# Design review: a minibinder against the Thoeris protein ThsB

Target, the bacterial ThsB TIR-like domain-containing protein: MTTPNIFISHRWAYADDYDKLVDKFEEYSFSYLDYSVPINDPLDEDKTNKIKIALKEQIRQCNYLIIFANMAMANSYWCKYEIEVATHFNKPILSIKPHGYAGNIPTFIQNADTEGGPVGFNTPAIIRKICNKLDHPIPSGV

Starting design, a 65-residue minibinder: MKKELTKEEEEEAFDIYIDFKVRYGLGDSKEDLKSYLKDAREMFEKFDNPELRYYLNDMEKLLNQ

This is the structural model for those sequences.
């Protein structure tokens, strides 16, 4: 049995999707550890290096990575960085379409997904994917 | 003949490799990426290390797509 150590890609400029997912995980009593690293745009090289250190360490320690599949993420240096690090460490990557998102799905996100996504924002299905991957009990009511 | 990696050198090589892949995915020009790869090769080839050879080969593959 493996505790879900979940890295959710998180940008303060786009925090609504992250907040919605975390609120839903709590609503379904899904017990997990949040390894996410919230990122603002870097202001200088020292902050960029600290962000890279934090991302590498948190992604190395996580056992499941979630990314939101929208075009705003497609142009993010940090989204691509997170994906490349996670891919190098062979971490499961699930992409989720934000609620109500009708735009294109970025090709690089589709190619990076290892977990049968992009999926719609269906929290019970997401929890089941994570739990099945990690051989972790599915919470009751999911 | 060739030196062994320190942990610091190993982390630097990893950072170079990941940064290359990110820049490639963001659409940097092939000329800029070739220059980046040339610098990376000069550093990585100082070591007899299979992981660094894998990084170089992967970066070359991306440029030749």
């Amino acid at each position: 049995m493996t505790t879900p150590n979940i890295f959710i890609s998180h940008r303060w400029a786009y925090a609504d999707d992250y907040d919605k997912l975390v609120d839903k995980f709590e609503e379904y009593s899904f017990s997990y550890l949040d390894y996410s690293v919230p990122i603002n745009d870097p202001l200088d090289e020292d902050k960029t290096n600290k962000i890279k250190i934090a991302l590498k360490e948190q992604i190395r320690q996580c056992n499941y990575l979630i990314i939101f599949a929208n075009m705003a993420m497609a142009n993010s240096y940090w989204c691509k960085y997170e994906i490349e690090v996670a891919t190098h460490f062979n971490k499961p990557i699930l992409s989720i379409k934000p609620h109500g998102y009708a735009g294109n799905i970025p090709t690089f996100i589709q190619n990076a997904d290892t977990e049968g996504g992009p999926v719609g924002f269906n929290t019970p299905a997401i929890i089941r994917k994570i739990c099945n991957k990690l051989d972790h009990p599915i919470p009751s009511g999911v | 003949m060739k030196k062994e990696l320190t942990k610091e050198e190993e982390e630097e090589a990893f950072d170079i490799y990941i940064d290359f892949k990110v820049r490639y995915g963001l659409g940097d020009s092939k000329e800029d990426l070739k220059s980046y790869l040339k610098d990376a090769r000069e550093m990585f080839e100082k070591f007899d290390n299979p992981e660094l050879r894998y990084y170089l080969n992967d970066m070359e593959k991306l440029l030749n797509q």

The site considered here lay on helices of the target. One stretch supplied K52, I53 and K56, and another supplied N75, Y77, K80, Y81, E84, V85, H88 and F89, giving a surface of mixed charged, polar and nonpolar character. The starting design could not be placed on the target with confidence.

All structures and effects on binding described here came from structure prediction and are plausible estimates rather than measurements. In each round, substitutions were made in the running best binder, and the variant was compared with it.

## Round 1: K46D/Y55F

K46D/Y55F underperformed the starting design in silico. The first substitution reversed a charge in binder helix 2, and the second removed a hydroxyl from an aromatic ring in helix 3. Neither parent nor variant had a reliable binding mode, so contacts could not explain the difference. The start remained the running best.

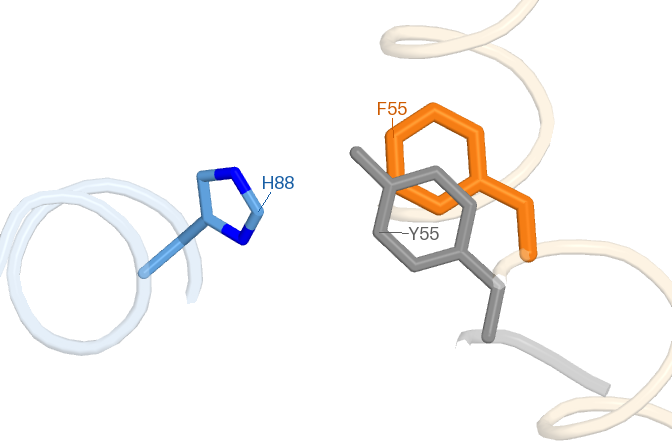
Y55F near target H88, with the old side chain in gray, the new one in orange and target residues in blue, as in all the close-ups. Dashes in these pictures mark polar contacts in a single prediction; the discussion ignores those that don't recur across predictions.

## Round 2: D19Q/E51A

D19Q/E51A was predicted to be deleterious. It removed negative charges from helices 1 and 3, leaving an amide at position 19 and a methyl group at 51. The binder's placement stayed uncertain, with no dependable partner for either residue, and the pair was dropped.

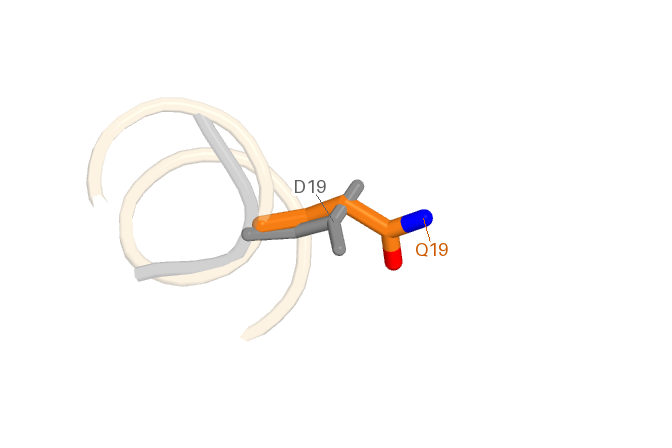
D19Q, with the old binder laid onto the new pose and no target residue close enough to draw.

## Round 3: I18E/K21R/Y55H

The combination I18E/K21R/Y55H was expected to hurt. In helix 1, a branched hydrocarbon became an acid and lysine gave way to another basic residue, while helix 3 received a smaller, more polar ring. No trustworthy complex emerged to show which change mattered, and none was kept.

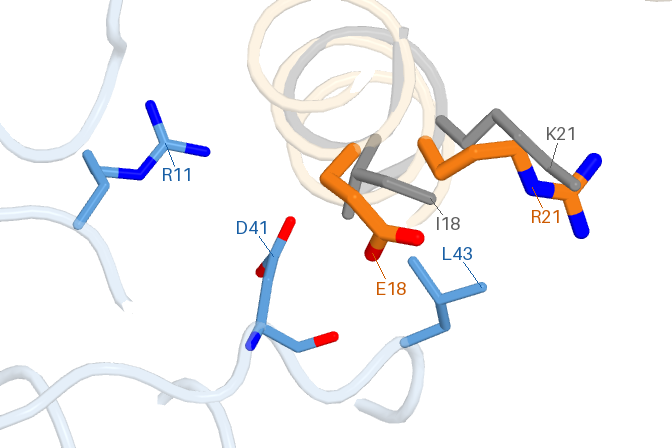
I18E and K21R with target R11, D41 and L43, the old binder laid onto the new pose.

## Round 4: F14H/V22I/L26I

F14H/V22I/L26I, all in helix 1, also underperformed in silico. Position 14 became more polar, position 22 gained a carbon, and the branch in side chain 26 moved nearer the backbone. This reshaping left the docking unresolved, so the decline had no clear structural cause. The starting design stood.

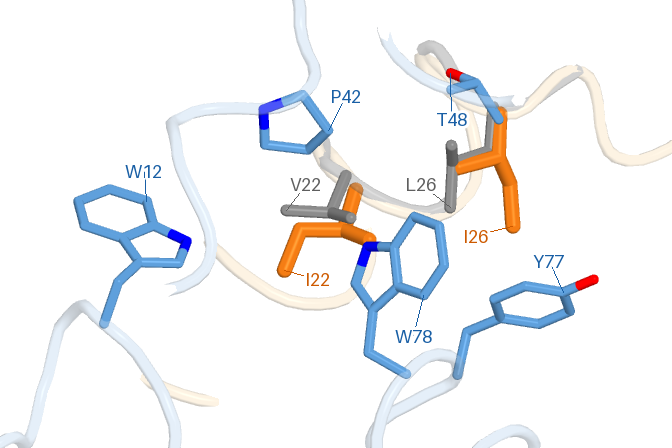
V22I and L26I with target W12, P42, T48, Y77 and W78, the old binder laid onto the new pose.

## Round 5: E11Q/F14L

The prediction for E11Q/F14L was deleterious. These positions lay about a turn apart in helix 1, where the substitutions neutralized an acid and replaced a flat ring with an aliphatic group. There was again no credible interface to interpret, and both were discarded.

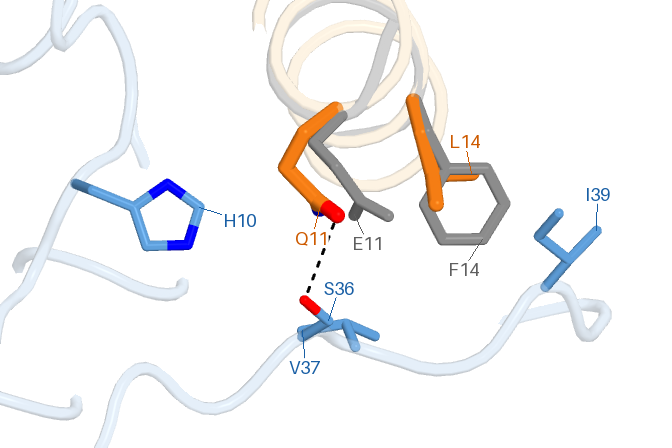
F14L and E11Q with target H10, S36, V37 and I39, the old binder laid onto the new pose.

## Round 6: Y17Q/Y55L

Y17Q/Y55L was expected to hurt as well. It exchanged a tyrosine in helix 1 for a flexible amide and another in helix 3 for a nonpolar side chain. With the binder's position still in doubt, neither change could be tied to a target contact, and the tyrosines stayed.

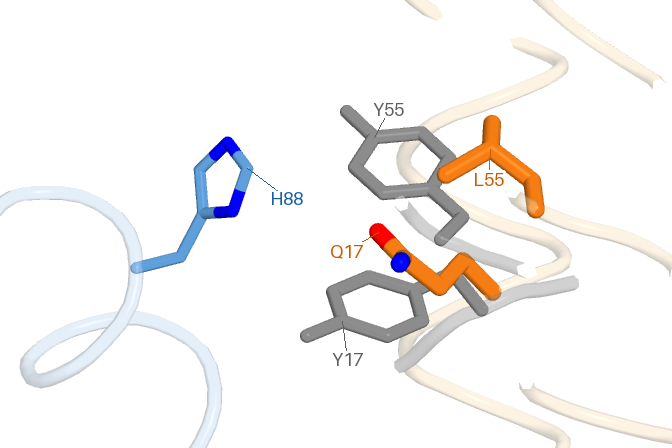
Y17Q and Y55L, with target H88 drawn.

## Round 7: F14Y/D15V

In silico, F14Y/D15V underperformed the start. These neighbors in helix 1 changed in opposite directions, with position 14 gaining a hydroxyl and position 15 trading its charge for a small hydrophobic group. The model offered no firm arrangement of the two proteins to account for the result, and the running best was unchanged.

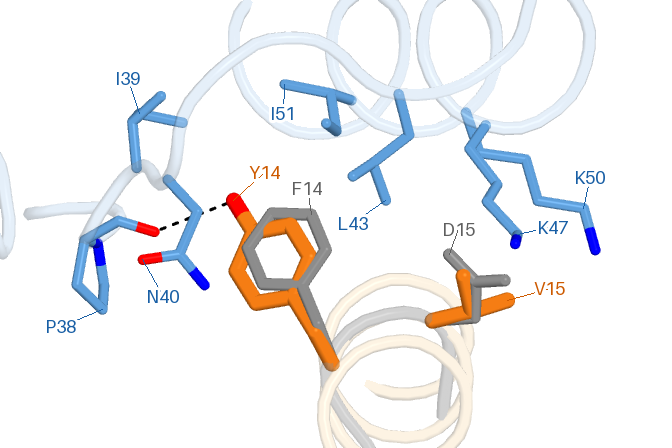
F14Y and D15V with target P38, I39, N40, L43, K47, K50 and I51, the old binder laid onto the new pose.

## Round 8: E11D/Y36H

E11D/Y36H outperformed the start in silico by a wide margin and became the running best. For the first time, the binder had a well-defined position on the target. D11, in helix 1, formed a salt bridge with target K56, whereas H36, in helix 2, made no consistent contact with the target.

Aspartate carries the same charge as glutamate on a shorter, less flexible side chain, which may have suited the approach to that lysine. However, H36 could have acted indirectly through the binder's own fold, and the two substitutions were never separated. Both were carried forward.

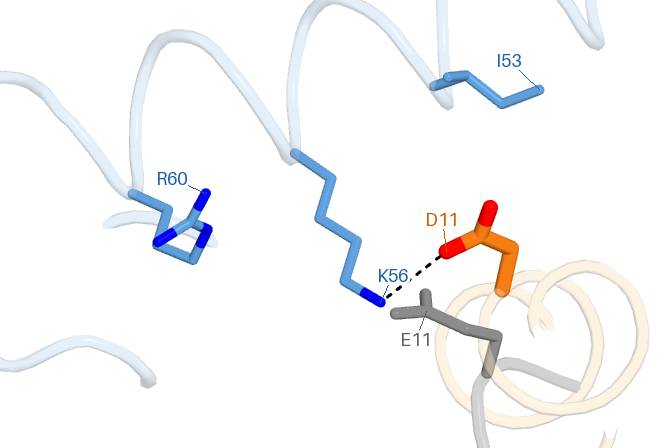
E11D with target I53, K56 and R60.

## Round 9: E31A/Y54S

E31A/Y54S was predicted to be beneficial, and it became the new running best. Position 31 in helix 2 and position 54 in helix 3 both received smaller side chains, and neither touched the target consistently before or after.

Elsewhere, binder K7 ceased to lie close to target K56. Separating these positive charges could have relieved some repulsion, perhaps through a small shift in the binder. That was only an inference, since the substituted residues had no contacts to explain the gain.

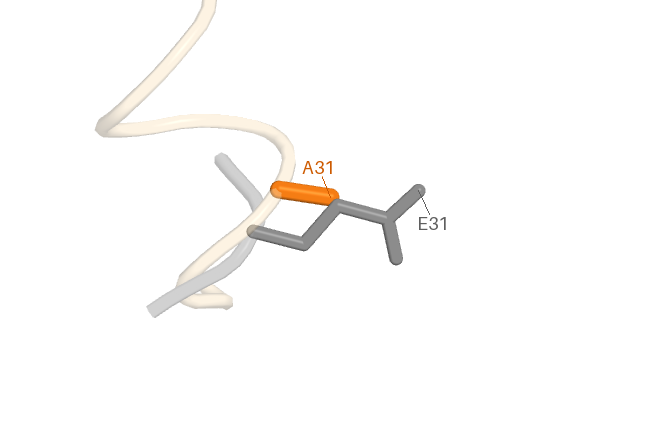
E31A, with no target residue close enough to draw.

## Round 10: F14Y/D15E/E51R

F14Y/D15E/E51R was predicted to be strongly deleterious and was rejected. In the running best, F14 of helix 1 lay against target K56, V85, H88 and F89. Its neighbor D15 rested against target K52, formed a salt bridge with it and hydrogen-bonded to target Y81. E51, in helix 3, had no regular partner on the target.

The variant no longer docked convincingly. A hydroxyl at position 14 may have been hard to accommodate in a largely nonpolar setting, and the longer acid at 15 may have disturbed the local polar contacts. An indirect effect of the charge reversal at 51 was also possible.

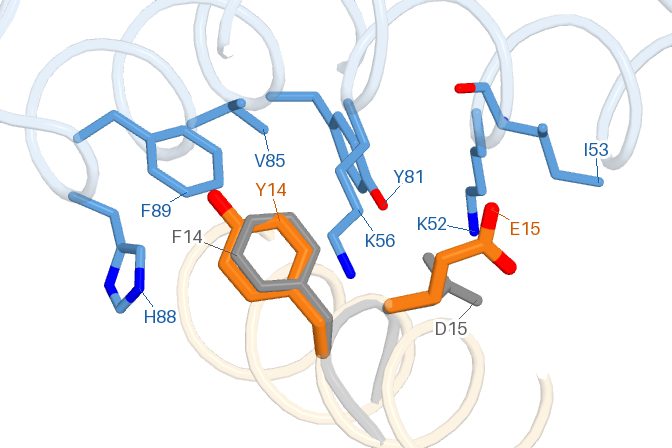
F14Y and D15E with target K52, I53, K56, Y81, V85, H88 and F89, the variant laid onto the earlier design's pose.

## Round 11: E10D/D15A/S35Q

E10D/D15A/S35Q was expected to help and took over as the running best. In helix 1, E10 had only grazed target K56, but D10 formed a salt bridge with it, joining D11. A15 still rested against target K52, although it gave up the aspartate's salt bridge to K52 and hydrogen bond to target Y81. Position 35, in helix 2, stayed out of the interface, and binder L26 lost its contact with target N75.

The improvement showed that the polar contacts of D15 were dispensable in this combination. The added charge pairing at K56 may have compensated, and alanine's preference for helices may have steadied helix 1. No variant isolated either contribution.

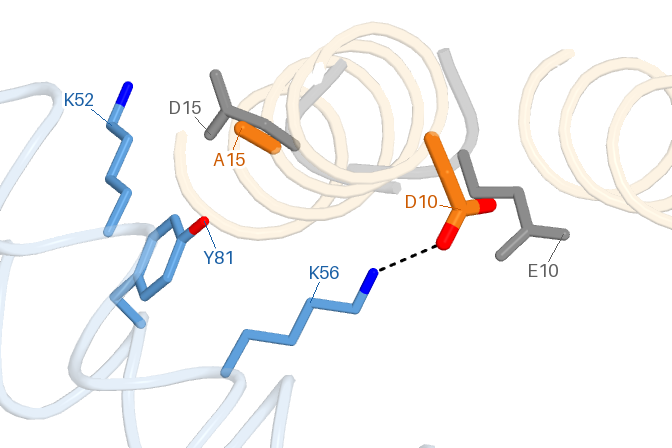
D15A and E10D with target K52, K56 and Y81.

## Round 12: D10W/D11Y/I18L

D10W/D11Y/I18L, all in helix 1, underperformed badly in silico and was set aside. Bulky, uncharged rings replaced the aspartates that had paired with target K56. I18, which had been seated against target Y81, E84 and V85, became an isomer with different branching.

The binder lost its defined placement. Removal of the negative charge beside K56 was a plausible cause, though crowding by the rings or a poorer fit at position 18 could have contributed.

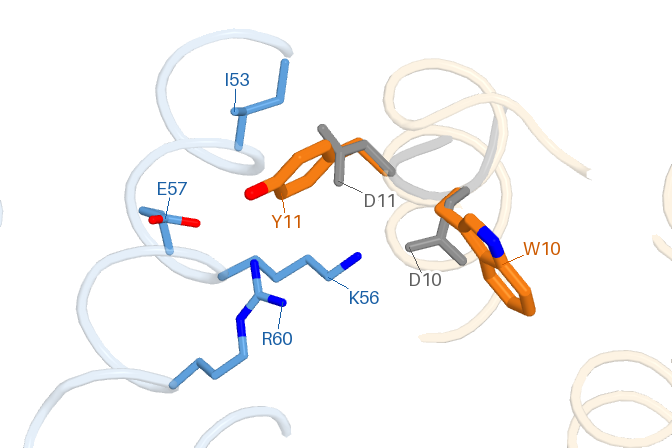
D11Y and D10W with target I53, K56, E57 and R60, the variant laid onto the earlier design's pose.

## Round 13: D10Y/D11N

D10Y/D11N was predicted to be deleterious, so the aspartates were retained. The complex remained well defined, but the salt bridges to target K56 were gone. Y10 leaned against that lysine, while N11 hydrogen-bonded to it and touched target I53.

Because only these two helix 1 positions changed, this was the clearest evidence for the value of the acidic pair. Neutral side chains could reach K56, but packing and hydrogen bonding apparently did not make up for the lost charge attraction.

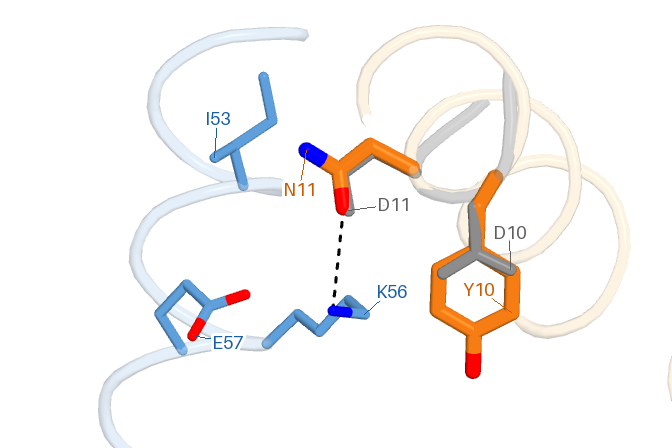
D11N and D10Y with target I53, K56 and E57.

## Round 14: K7S/F14I/D19L

K7S/F14I/D19L was expected to hurt severely and was not kept. Along helix 1 of the running best, K7 brushed target I53, F14 nestled among target K56, V85, H88 and F89, and D19 hydrogen-bonded to target Y77. The variant could not be positioned reliably.

Isoleucine is hydrophobic but lacks the broad face of a phenyl ring, and a leucine side chain cannot accept a hydrogen bond. Either loss seemed a likelier cause than shortening the peripheral K7, although the effects could not be separated.

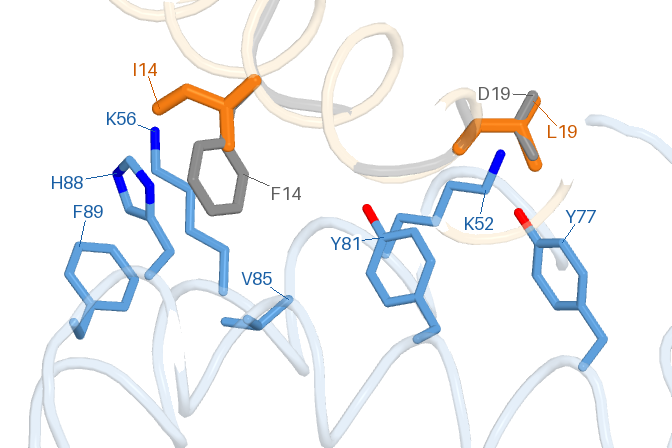
F14I and D19L with target K52, K56, Y77, Y81, V85, H88 and F89, the variant laid onto the earlier design's pose.

## Round 15: F14Y/G25Y

A strongly deleterious effect was predicted for F14Y/G25Y, and the running best stood. F14Y again added a hydroxyl to the ring that had lain against target K56, V85, H88 and F89. Farther along helix 1, G25 had only skimmed target K80, and tyrosine introduced considerable bulk there. The model lost confidence in where the binder sat.

Every variant carrying histidine, leucine, tyrosine or isoleucine at position 14 had now underperformed, consistent with a preference for a plain aromatic ring. All carried other substitutions, however, and here the loss of glycine could have mattered just as much.

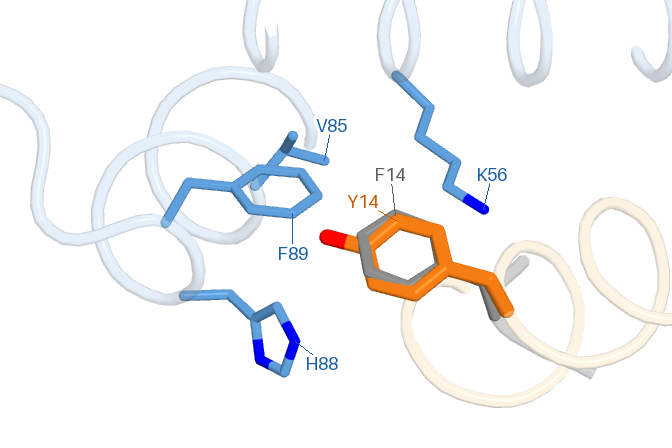
F14Y with target K56, V85, H88 and F89.

## Round 16: K21M/V22I

K21M/V22I, in helix 1, greatly underperformed in silico and was dropped. K21 had both lain against target E84 and formed a salt bridge with it, and M21 preserved only the packing. I22 touched the same target residues as V22, namely Y77, K80, Y81 and E84.

Other contacts shifted. Binder D11 gained packing with target I53, binder Y17 with target H88, and binder D19 formed a salt bridge with target K52, while binder A15 moved off K52. The new contacts did not rescue the design. Leaving E84 without its positive partner was a plausible cause, but the larger residue at 22 may also have displaced the helix.

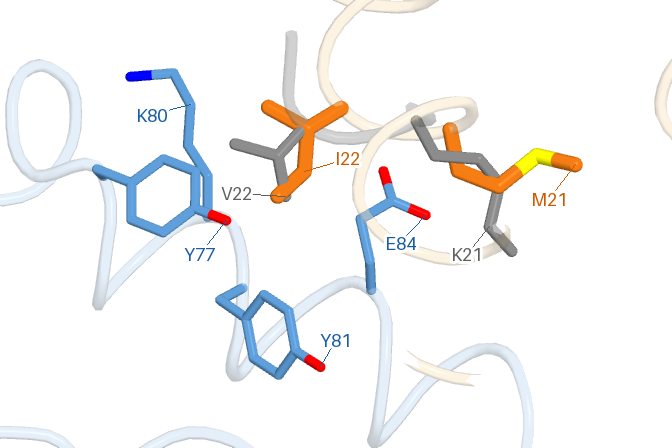
V22I and K21M with target Y77, K80, Y81 and E84.

## Round 17: Y17F/D19L

Y17F/D19L was expected to hurt substantially and was rejected. In helix 1, Y17 had made only glancing contact with target H88, and F17 lay more fully against it. L19 rested on target Y77 in place of the hydrogen bond from D19. Binder A15 again lost contact with target K52.

Extra nonpolar contact thus came with a much poorer prediction. As in round 14, the result was consistent with Y77 favoring a hydrogen-bond partner at position 19, although a cost from Y17F could not be excluded.

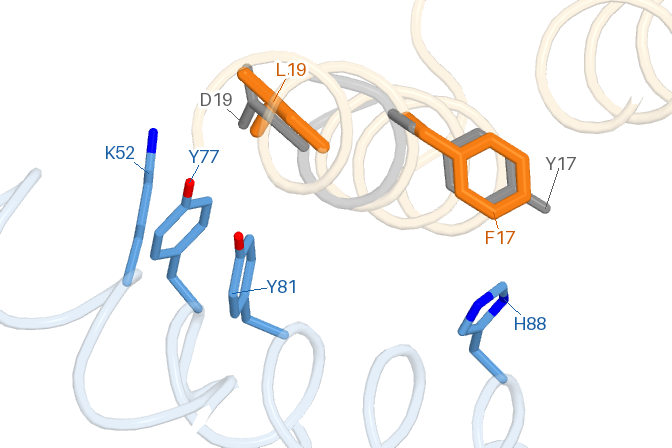
D19L and Y17F with target K52, Y77, Y81 and H88.

## The best design

The best design overall came from round 11 and carried E10D/E11D/D15A/E31A/S35Q/Y36H/Y54S. It far outperformed the start in silico and had a confidently predicted interface.

Final sequence: MKKELTKEEDDEAFAIYIDFKVRYGLGDSKADLKQHLKDAREMFEKFDNPELRSYLNDMEKLLNQ

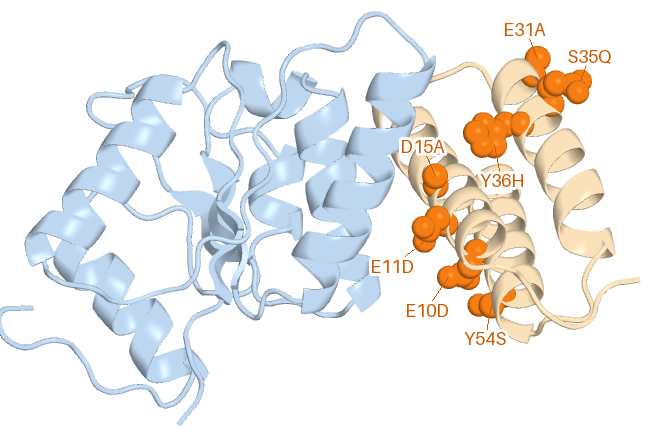
The whole final complex, with the target in pale blue, the binder in pale orange and the side chains that differ from the start as orange spheres.

## What the predictions favored at this site

The predictions favored a single helix, binder helix 1, presenting nonpolar side chains flanked by charged ones. The best-supported feature was a pair of short acids, D10 and D11, facing target K56. A small residue, A15, sufficed beside target K52.

The nonpolar center consisted of F14 against target K56, V85, H88 and F89, I18 against target Y81, E84 and V85, and V22 against target Y77, K80, Y81 and E84. Binder L26 extended it over target Y77 and K80. The predictions also favored keeping a hydrogen-bond acceptor at position 19 for target Y77 and a positive charge at 21 for target E84. The substitutions retained in helices 2 and 3 made no steady target contacts, so any benefit from them was presumably indirect.

The changes to avoid, on this computed evidence, were neutralizing positions 10 and 11, replacing the phenylalanine at 14, and exchanging the polar groups at 19 or 21 for hydrophobic ones. Reshaping I18 or enlarging V22 or G25 also appeared only in poorer designs. Since every round combined substitutions, these preferences were firmer for groups of changes than for any single residue.